# A nanobody against an archaeal acyl carrier protein

The target, an archaeal acyl carrier protein or one domain of it: MTLDEEFKKQTVQLIEQTLELYKSAGVSPRIGEVWDVKNIGDFLCGFFVGEMVGSALSAFQVYHHREPTADEHMEIVNLVENYSKLIQEFFAKFN

The starting binder, a 123-residue nanobody: QVQLVESGGGLAKPGGSLRLSCVATGTISSYLIVGWYRQAPGKDRELVAEIIRRFFVKYADSVKGRFTISRDDAKNAVYLQMSDLKSEDTAVYYCNIARPRDVFNLRDTDGYWGQGTRVTVSS

The two are predicted to dock like this:
């Protein structure tokens, strides 16, 4: 089983829209209240990757009314990872 | 249904401080976007400050360094600490909370607004 093309397109759009939402944003001091983070850009990058994978997995269940297969789950992870350079470059500004 | 009640507005002198509070009648932890907006007489409502997905904050350029937004989910509250107030800050201030209704459509939000609290800065 493979992800359909519309689902892939929506996932890519989610990545782009979420980065646009964070454009011109600063970092909340709340991070230092909860987390002891040495590299803030790397932390936010990891948080963002997890957020995108989690959002896509959640949307899969809503749209298909079933859990994704292991192959579909990995396709979602790979789809997000295909944008790794864009994502890392975006969050590098917080380092 | 959630209702938002703002408080803390009032009269201040230039250079003064006010703290706005916005308390919800229900749980706000699922509302990923919280913010303060303001509307001066004869002007459009404008964003003052917002917290996005817990770790990101935005401020209008006119308030950067003077205002601080925060949220306290345990108290179902959003705050705006206002310092070094200027006459240009005179407006009705509105609290807003929002979350996307659909994961893939961040612009289609389910959210609420308060009734507003008036802030007047004059000498």
């Amino acid at each position: 089983m493979t992800l359909d093309e519309e689902f892939k397109k929506q996932t890519v759009q989610l990545i782009e829209q979420t980065l646009e939402l964070y454009k011109s944003a600063g970092v909340s001091p709340r991070i230092g209240e909860v987390w002891d983070v040495k590299n803030i850009g790397d932390f936010l990058c990891g948080f963002f990757v997890g957020e995108m994978v989690g959002s896509a997995l959640s949307a899969f269940q809503v749209y298909h009314h079933r859990e994704p297969t292991a192959d579909e789950h990995m396709e979602i992870v790979n789809l997000v990872e295909n944008y790794s350079k864009l994502i890392q470059e975006f969050f590098a500004k917080f380092n | 249904q959630v209702q938002l009640v703002e408080s803390g507005g009032g009269l201040a002198k230039p250079g003064g401080s006010l703290r706005l509070s916005c308390v919800a009648t229900g749980t706000i932890s699922s509302y990923l976007i919280v913010g303060w907006y303001r509307q001066a007489p004869g002007k459009d409502r404008e964003l003052v400050a917002e917290i996005i997905r817990r770790f990101f904050v935005k401020y209008a350029d006119s308030v950067k360094g003077r205002f601080t937004i925060s949220r306290d989910d345990a108290k179902n509250a959003v705050y705006l600490q206002m310092s070094d107030l200027k006459s240009e800050d005179t407006a009705v201030y509105y609290c807003n909370i929002a979350r996307p209704r659909d994961v893939f459509n961040l612009r289609d939000t389910d959210g609420y607004w308060g009734q507003g609290t008036r802030v007047t800065v004059s000498s």

Residues are numbered sequentially along each chain, not by an antibody scheme. The site is mostly helical. The binder's CDR2 loop meets a nonpolar pocket that includes target Tyr22, Leu44 and Phe47, and pairs its backbone with the target loop at Gly26 and Ser28. CDR3 lies across a patch that includes target Phe7, Leu14, Ala59 and Tyr63.

All structures here are models, and all binding effects are predicted from them rather than measured. Each mutant is made from, and compared with, the best design so far, called the template.

## The CDR3 rim and the CDR2 tip

The first swap, Asn105→Asp, alters a CDR3 residue with no steady target contact. It is predicted to stabilize the complex, and the mutant becomes the template. Asp105 only grazes target Gln17, while binder Arg53 loses its salt bridge to target Glu51, so the contacts do not explain the gain.

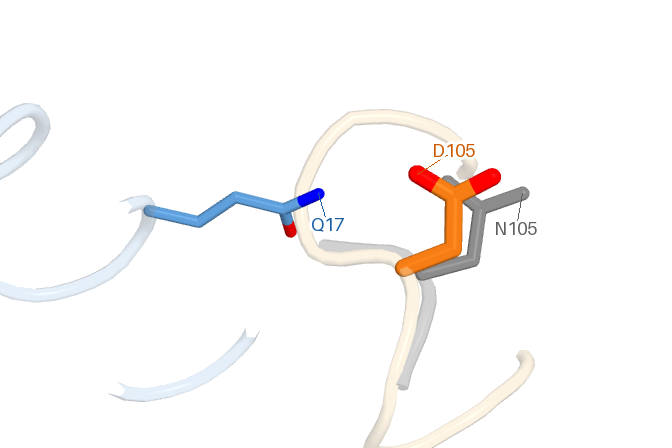
Asn105→Asp beside target Gln17, with the old side chain gray, the new one orange and the target blue. The close-ups each come from a single predicted structure, whose polar contacts are dashed; the text follows the consensus of the predictions, so the two can differ.

Phe56→Trp enlarges a CDR2 ring that rests against target Tyr22, Ala25, Leu44, Phe91 and Phe94. Predicted affinity turns out lower, and the template stays. The binder adopts a different pose, with Trp56 against target Phe7, Thr11, Leu14, Ser55, Ala56 and Ala59 and hydrogen-bonded to Thr11. In this sequence background, the indole apparently does not settle where the phenyl ring sat.

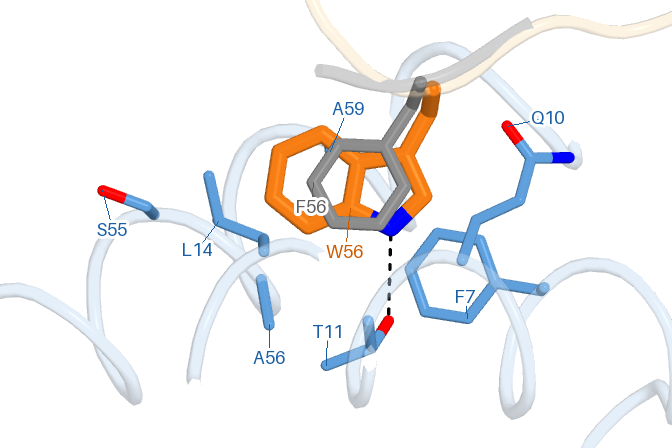
Phe56→Trp, with the old binder laid onto the new pose, among target Phe7, Thr11, Leu14 and Ala59.

Phe55→Tyr adds a hydroxyl to a binder residue that contacts target Ile31, Trp35, Phe43, Leu44 and Phe47 and pairs backbones with Ser28. Given this swap, the binder is expected to bind better, and Tyr55 joins the template. It keeps most of that packing, reaches target Arg30 and hydrogen-bonds to Trp35, while binder Arg53 regains its salt bridge. The gain plausibly comes from adding a polar bond without giving up the ring.

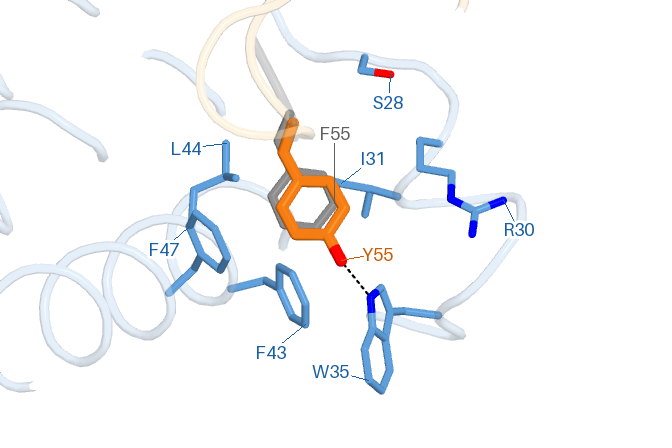
Phe55→Tyr among target Ser28, Arg30, Ile31, Trp35 and Phe47.

Phe56→Trp is now tried beside Tyr55, where the old ring touches target Tyr22, Ala25, Leu44, Phe47, Phe91 and Phe94. The swap greatly destabilizes the modelled complex and is dropped. No reliable pose emerges, so Tyr55 does not seem enough to accommodate a neighbouring indole.

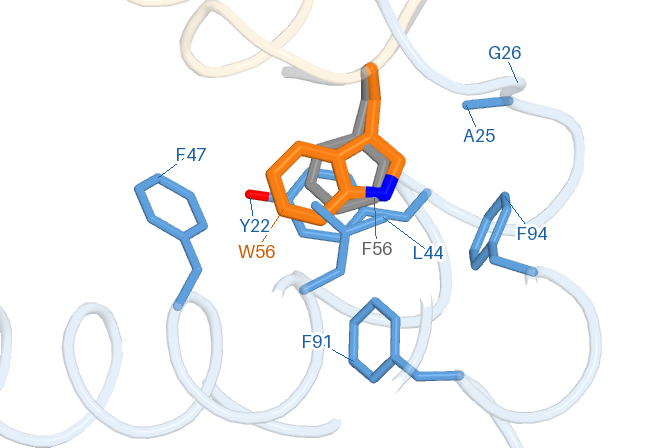
Phe56→Trp, laid onto the earlier pose, near target Tyr22, Leu44, Phe91 and Phe94.

Tyr55→Glu puts a carboxylate in place of the ring that bonds to target Trp35 and lies against Ile31, Leu44 and Phe47. Computed affinity turns out far lower, and tyrosine stays. The binder cannot be placed with confidence, probably because burying a charge among nonpolar side chains is costly.

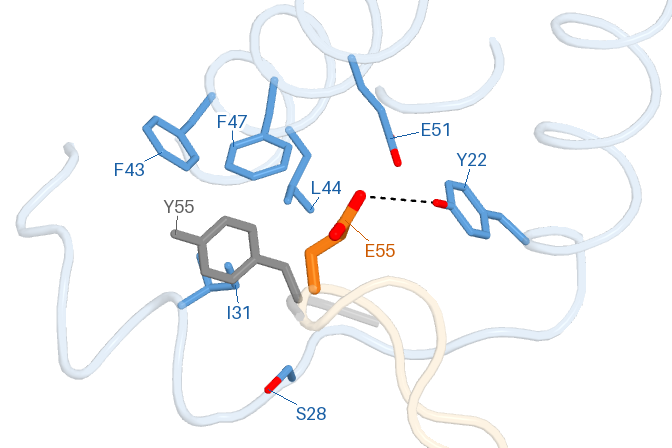
Tyr55→Glu near target Ile31, Phe43, Leu44, Phe47 and Glu51.

Arg53→Tyr replaces a CDR2 side chain that leans on target Tyr22 and pairs with Glu51. With this swap, the binder is expected to bind far worse, so arginine is kept. No dependable pose results. The Asn105→Asp mutant improves without the salt bridge, so the rigid ring's shape may matter more than the lost ion pair.

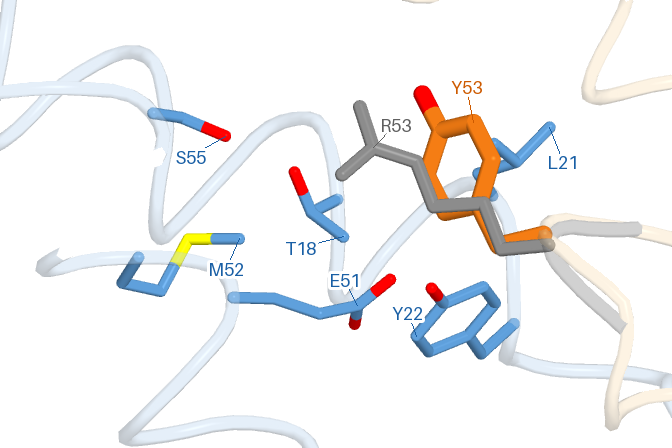
Arg53→Tyr, laid onto the earlier pose, near target Leu21, Tyr22 and Glu51.

## The helical patch under CDR3

Phe104→Thr shrinks a binder residue nestled among target Phe7, Gln10, Thr11, Leu14, Ala59 and Tyr63. The predicted outcome is a much less stable complex, and the template holds. Thr104 reaches only target Ala59. Binder Asp102 also loses its hydrogen bond to target Tyr63, and binder Leu106 its hold on target Gln17, suggesting that the ring both fills the patch and positions the loop.

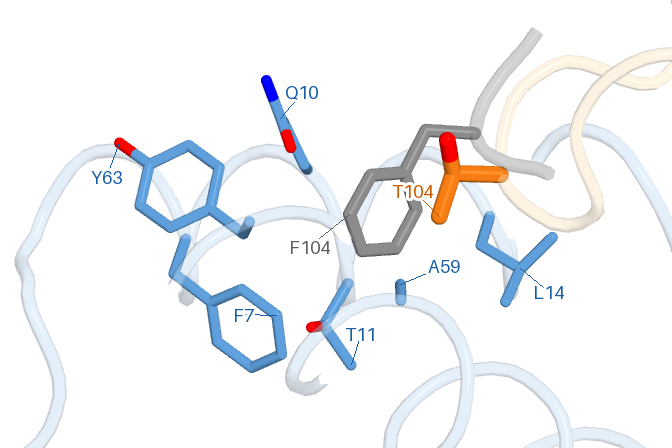
Phe104→Thr among target Phe7, Leu14, Ala59 and Tyr63.

Phe104→Gly removes the side chain from that same patch altogether. Predicted affinity is far lower, and Phe104 stays. Glycine merely brushes target Leu14 and Gln17, and the same neighbouring hydrogen bonds disappear. New contacts, binder Tyr55 with target Trp35 and binder Val103 with target Ser58, apparently cannot repay the lost nonpolar burial.

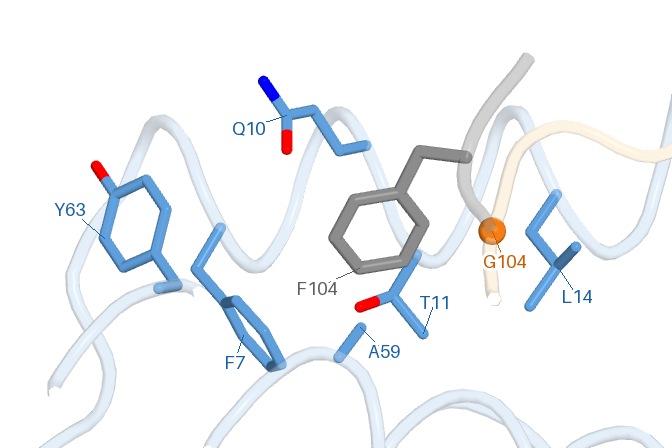
Phe104→Gly among target Phe7, Leu14, Ala59 and Tyr63.

The next mutant combines Arg53→Val, Lys58→Glu, Asp102→Tyr and Leu106→Phe. In the template, these residues respectively engage target Tyr22 and Glu51; Leu21, Ser24 and Ala25; Tyr63; and Leu14, Gln17 and Thr18. Given all four swaps, the binder is expected to bind far worse, and none is kept. The pose changes: Val53 meets target Gln17 and Leu21, Tyr102 lies along target Gly26 to Pro29, Phe106 meets target Leu21 and Tyr22, and Glu58 has no steady partner. No single swap can be blamed.

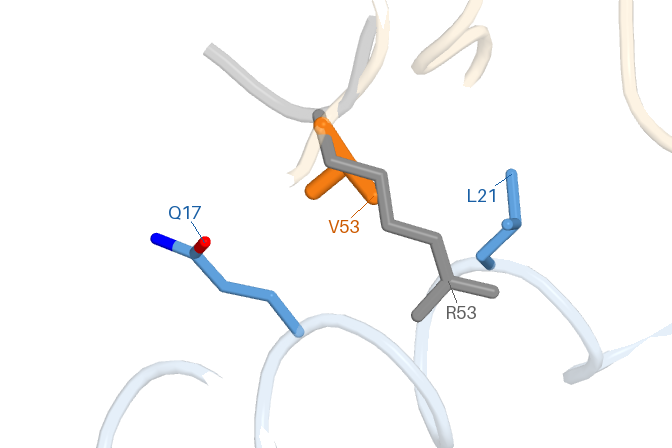
Arg53→Val, with the old binder laid onto the new pose, beside target Gln17 and Leu21.

## The CDR2 pocket and its bordering loop

Tyr55→Asn substitutes a small amide for the ring that sits against target Ile31, Leu44 and Phe47 and bonds to Trp35. It is predicted to destabilize the complex greatly and is discarded. No convincing pose is found. Asparagine can form hydrogen bonds, but probably lacks the reach and nonpolar surface for this pocket.

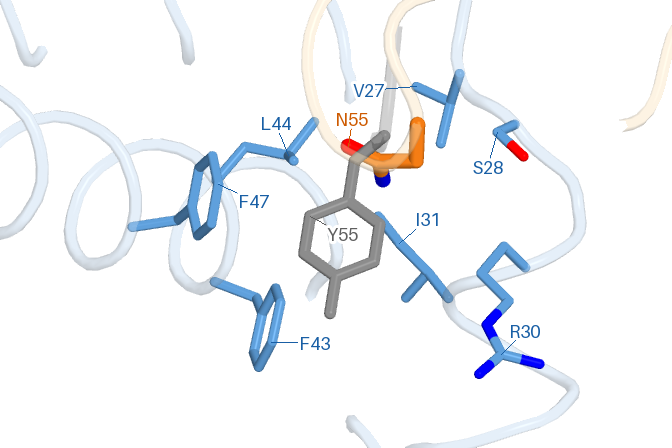
Tyr55→Asn, laid onto the earlier pose, near target Ser28, Ile31, Leu44 and Phe47.

Tyr55→Met offers the same target residues a flexible, nonpolar chain. Modelled affinity turns out far lower, and tyrosine remains. Met55 keeps the backbone bond to target Ser28 and contacts Ile31, Phe43, Leu44 and Phe47, but not Arg30 or Trp35. Binder Leu106 also loses its backbone hydrogen bond to target Gln17. Hydrophobicity alone seems a poor substitute for a flat ring with a polar tip.

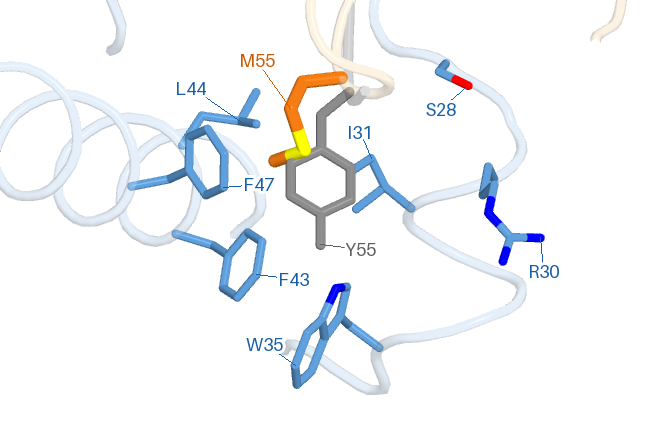
Tyr55→Met among target Arg30, Ile31, Trp35, Leu44 and Phe47.

Phe56→Tyr adds a hydroxyl to the ring enclosed by target Tyr22, Ala25, Leu44, Phe47, Phe91 and Phe94. So altered, the binder is expected to bind far worse, and the template stands. The pose is uncertain; one possibility is that the hydroxyl finds no partner in these largely nonpolar surroundings.

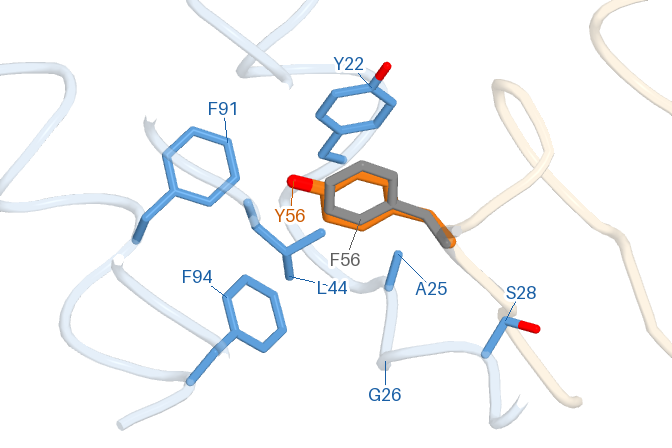
Phe56→Tyr, laid onto the earlier pose, near target Tyr22, Leu44, Phe91 and Phe94.

Val57→Leu lengthens a binder residue that touches target Gly26 and Ser28 and pairs backbones with Gly26. The swap leaves predicted stability about unchanged, so valine stays. Leu57 keeps the backbone bond and rests on target Val27 and Ser28, which suggests that this position works mainly through its main chain.

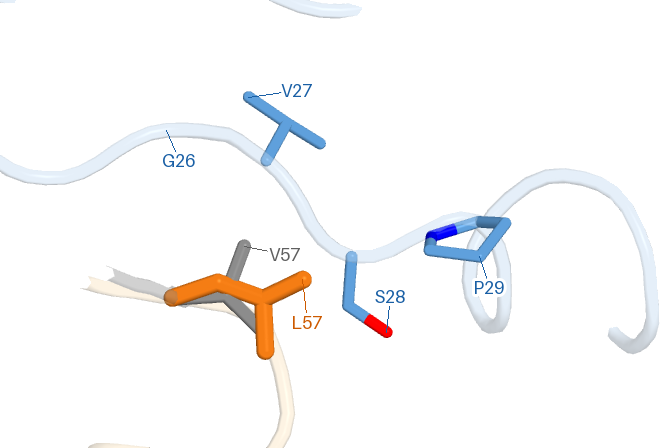
Val57→Leu beside target Gly26, Val27, Ser28 and Pro29.

Another mutant joins Leu32→Ile and Ile33→Lys in CDR1 with Phe56→Trp and, in CDR3, Arg107→Lys. Beforehand, Leu32 has no steady contact, Ile33 touches target Leu21, Phe56 occupies its nonpolar pocket, and Arg107 grazes target Gln17. Predicted affinity turns out higher, and all four swaps enter the template.

Trp56 now stays in the pocket, keeping target Tyr22, Ala25, Leu44, Phe91 and Phe94 and trading Phe47 for Gly26 and Val27. The other swapped positions keep their contacts as before. Binder Arg53 loses target Glu51, and binder Val57 no longer packs against target Gly26. The broader indole may help, but since Phe56→Trp alone fares worse, its fit seems to depend on the accompanying swaps. The contacts do not show how, and the credit belongs to the set.

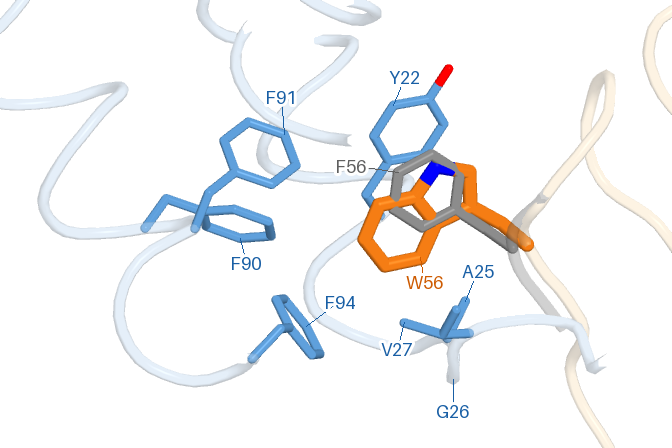
Phe56→Trp among target Tyr22, Ala25, Gly26, Val27, Phe91 and Phe94.

Arg53→Gly, Trp56→Val, Val57→Ile and Lys58→Asn together remodel CDR2. In the template, Arg53 hydrogen-bonds to target Tyr22, Trp56 fills the pocket, Val57 follows the target loop, and Lys58 touches target Ser24 and Ala25. The set strongly destabilizes the modelled complex and is dropped. Gly53 has no steady contact, and Val56 reaches only target Tyr22 and Ala25. Ile57 behaves like valine, while Asn58 bonds to the backbone of target Ala25. An underfilled pocket is a plausible cause, though the swaps cannot be separated.

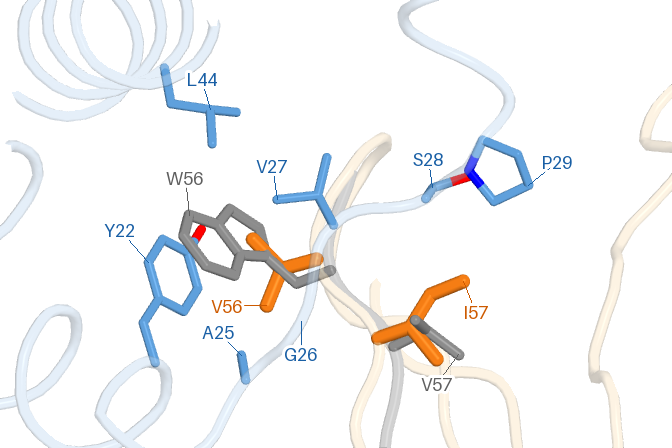
Trp56→Val and Val57→Ile near target Tyr22, Ala25, Gly26, Ser28 and Leu44.

## Around target Tyr63 and Trp35

Asp102→Phe replaces the CDR3 carboxylate that hydrogen-bonds to target Tyr63. The predicted outcome is a less stable complex, and aspartate stays. Phe102 lies against target Ala59, Val62 and Tyr63, but this packing seems worth less than the polar bond it displaces.

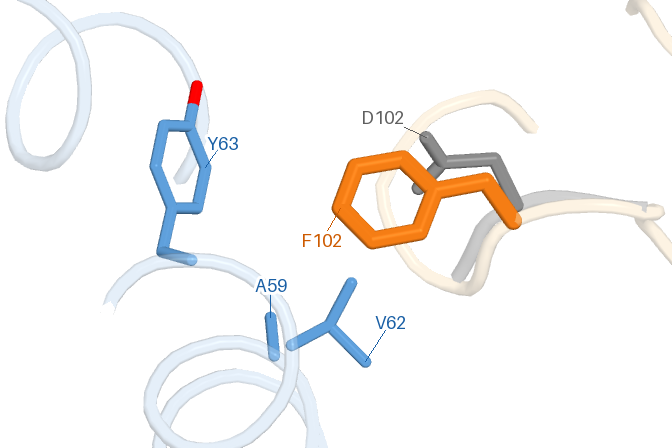
Asp102→Phe beside target Ala59, Val62 and Tyr63.

Tyr55→His changes the ring that contacts target Arg30, Ile31, Leu44 and Phe47 and bonds to Trp35. Computed affinity turns out far lower, and the template is retained. No trustworthy pose appears. Although aromatic, histidine is probably too short and too polar for the pocket.

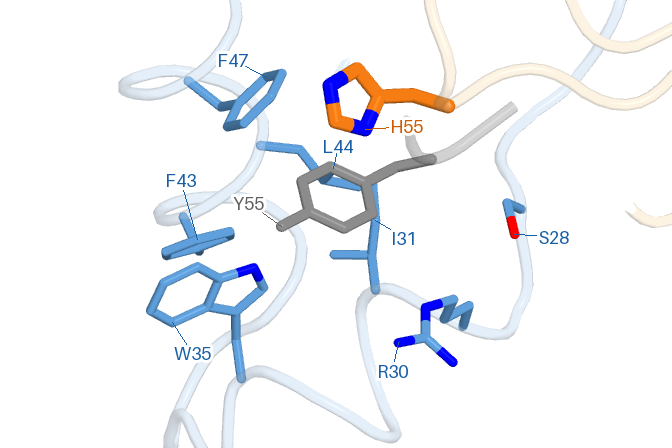
Tyr55→His among target Arg30, Ile31, Trp35, Leu44 and Phe47.

Tyr55→Val, Val57→Lys, Phe104→Ile and Leu106→Val alter both loops. The old CDR2 residues meet the pocket by target Trp35 and the Gly26 loop, while the CDR3 pair share target Leu14. With these swaps, the binder is expected to bind far worse, and none is adopted. It has no well-defined pose. Losing both rings is a likely cause, consistent with the single mutants, although the other swaps may contribute.

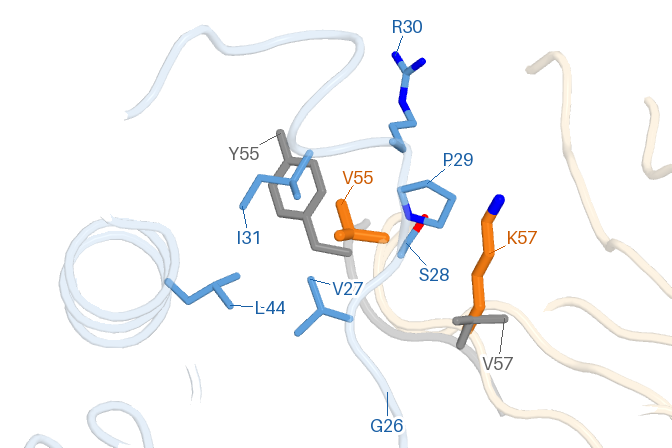
Tyr55→Val and Val57→Lys, laid onto the earlier pose, near target Gly26, Ser28, Ile31 and Leu44.

## The whole interface

The best design carries Leu32→Ile, Ile33→Lys, Phe55→Tyr, Phe56→Trp, Asn105→Asp and Arg107→Lys. It is predicted to bind far better than the starting nanobody, through a confidently modelled interface.

Its sequence: QVQLVESGGGLAKPGGSLRLSCVATGTISSYIKVGWYRQAPGKDRELVAEIIRRYWVKYADSVKGRFTISRDDAKNAVYLQMSDLKSEDTAVYYCNIARPRDVFDLKDTDGYWGQGTRVTVSS

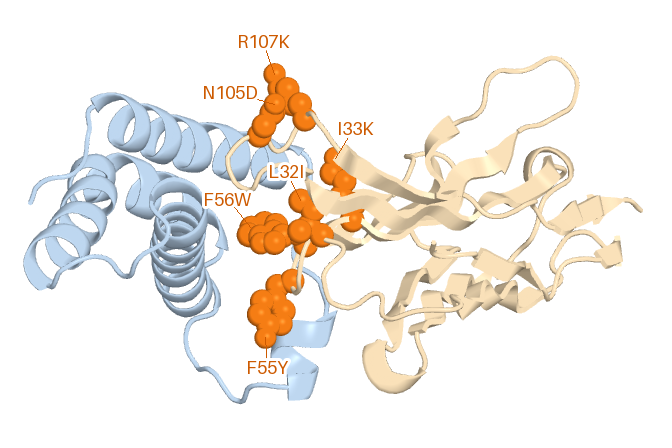
The final complex, with the target pale blue, the binder pale orange and side chains that differ from the start as orange spheres.

The predictions favor aromatic anchors at binder positions 55, 56 and 104. Position 55 does best with tyrosine, which fills a nonpolar pocket and bonds to target Trp35. Position 56 takes phenylalanine, or tryptophan when accompanied by Ile32, Lys33 and Lys107. Position 104 favors phenylalanine, spanning the helical patch from target Phe7 to Tyr63.

Around these anchors, the models favor binder Arg53 beside target Tyr22, binder Asp102 bonded to target Tyr63, and aspartate at 105. Valine or leucine at 57 preserves the backbone pairing with the target loop. Binder Leu106 covers target Leu14, Gln17 and Thr18, though it is never tested alone.

The predictions argue against charged, smaller or flexible side chains at 55, tyrosine at 53 or 56, tryptophan introduced alone at 56, small residues at 104, and trading the hydrogen bond at 102 for nonpolar bulk.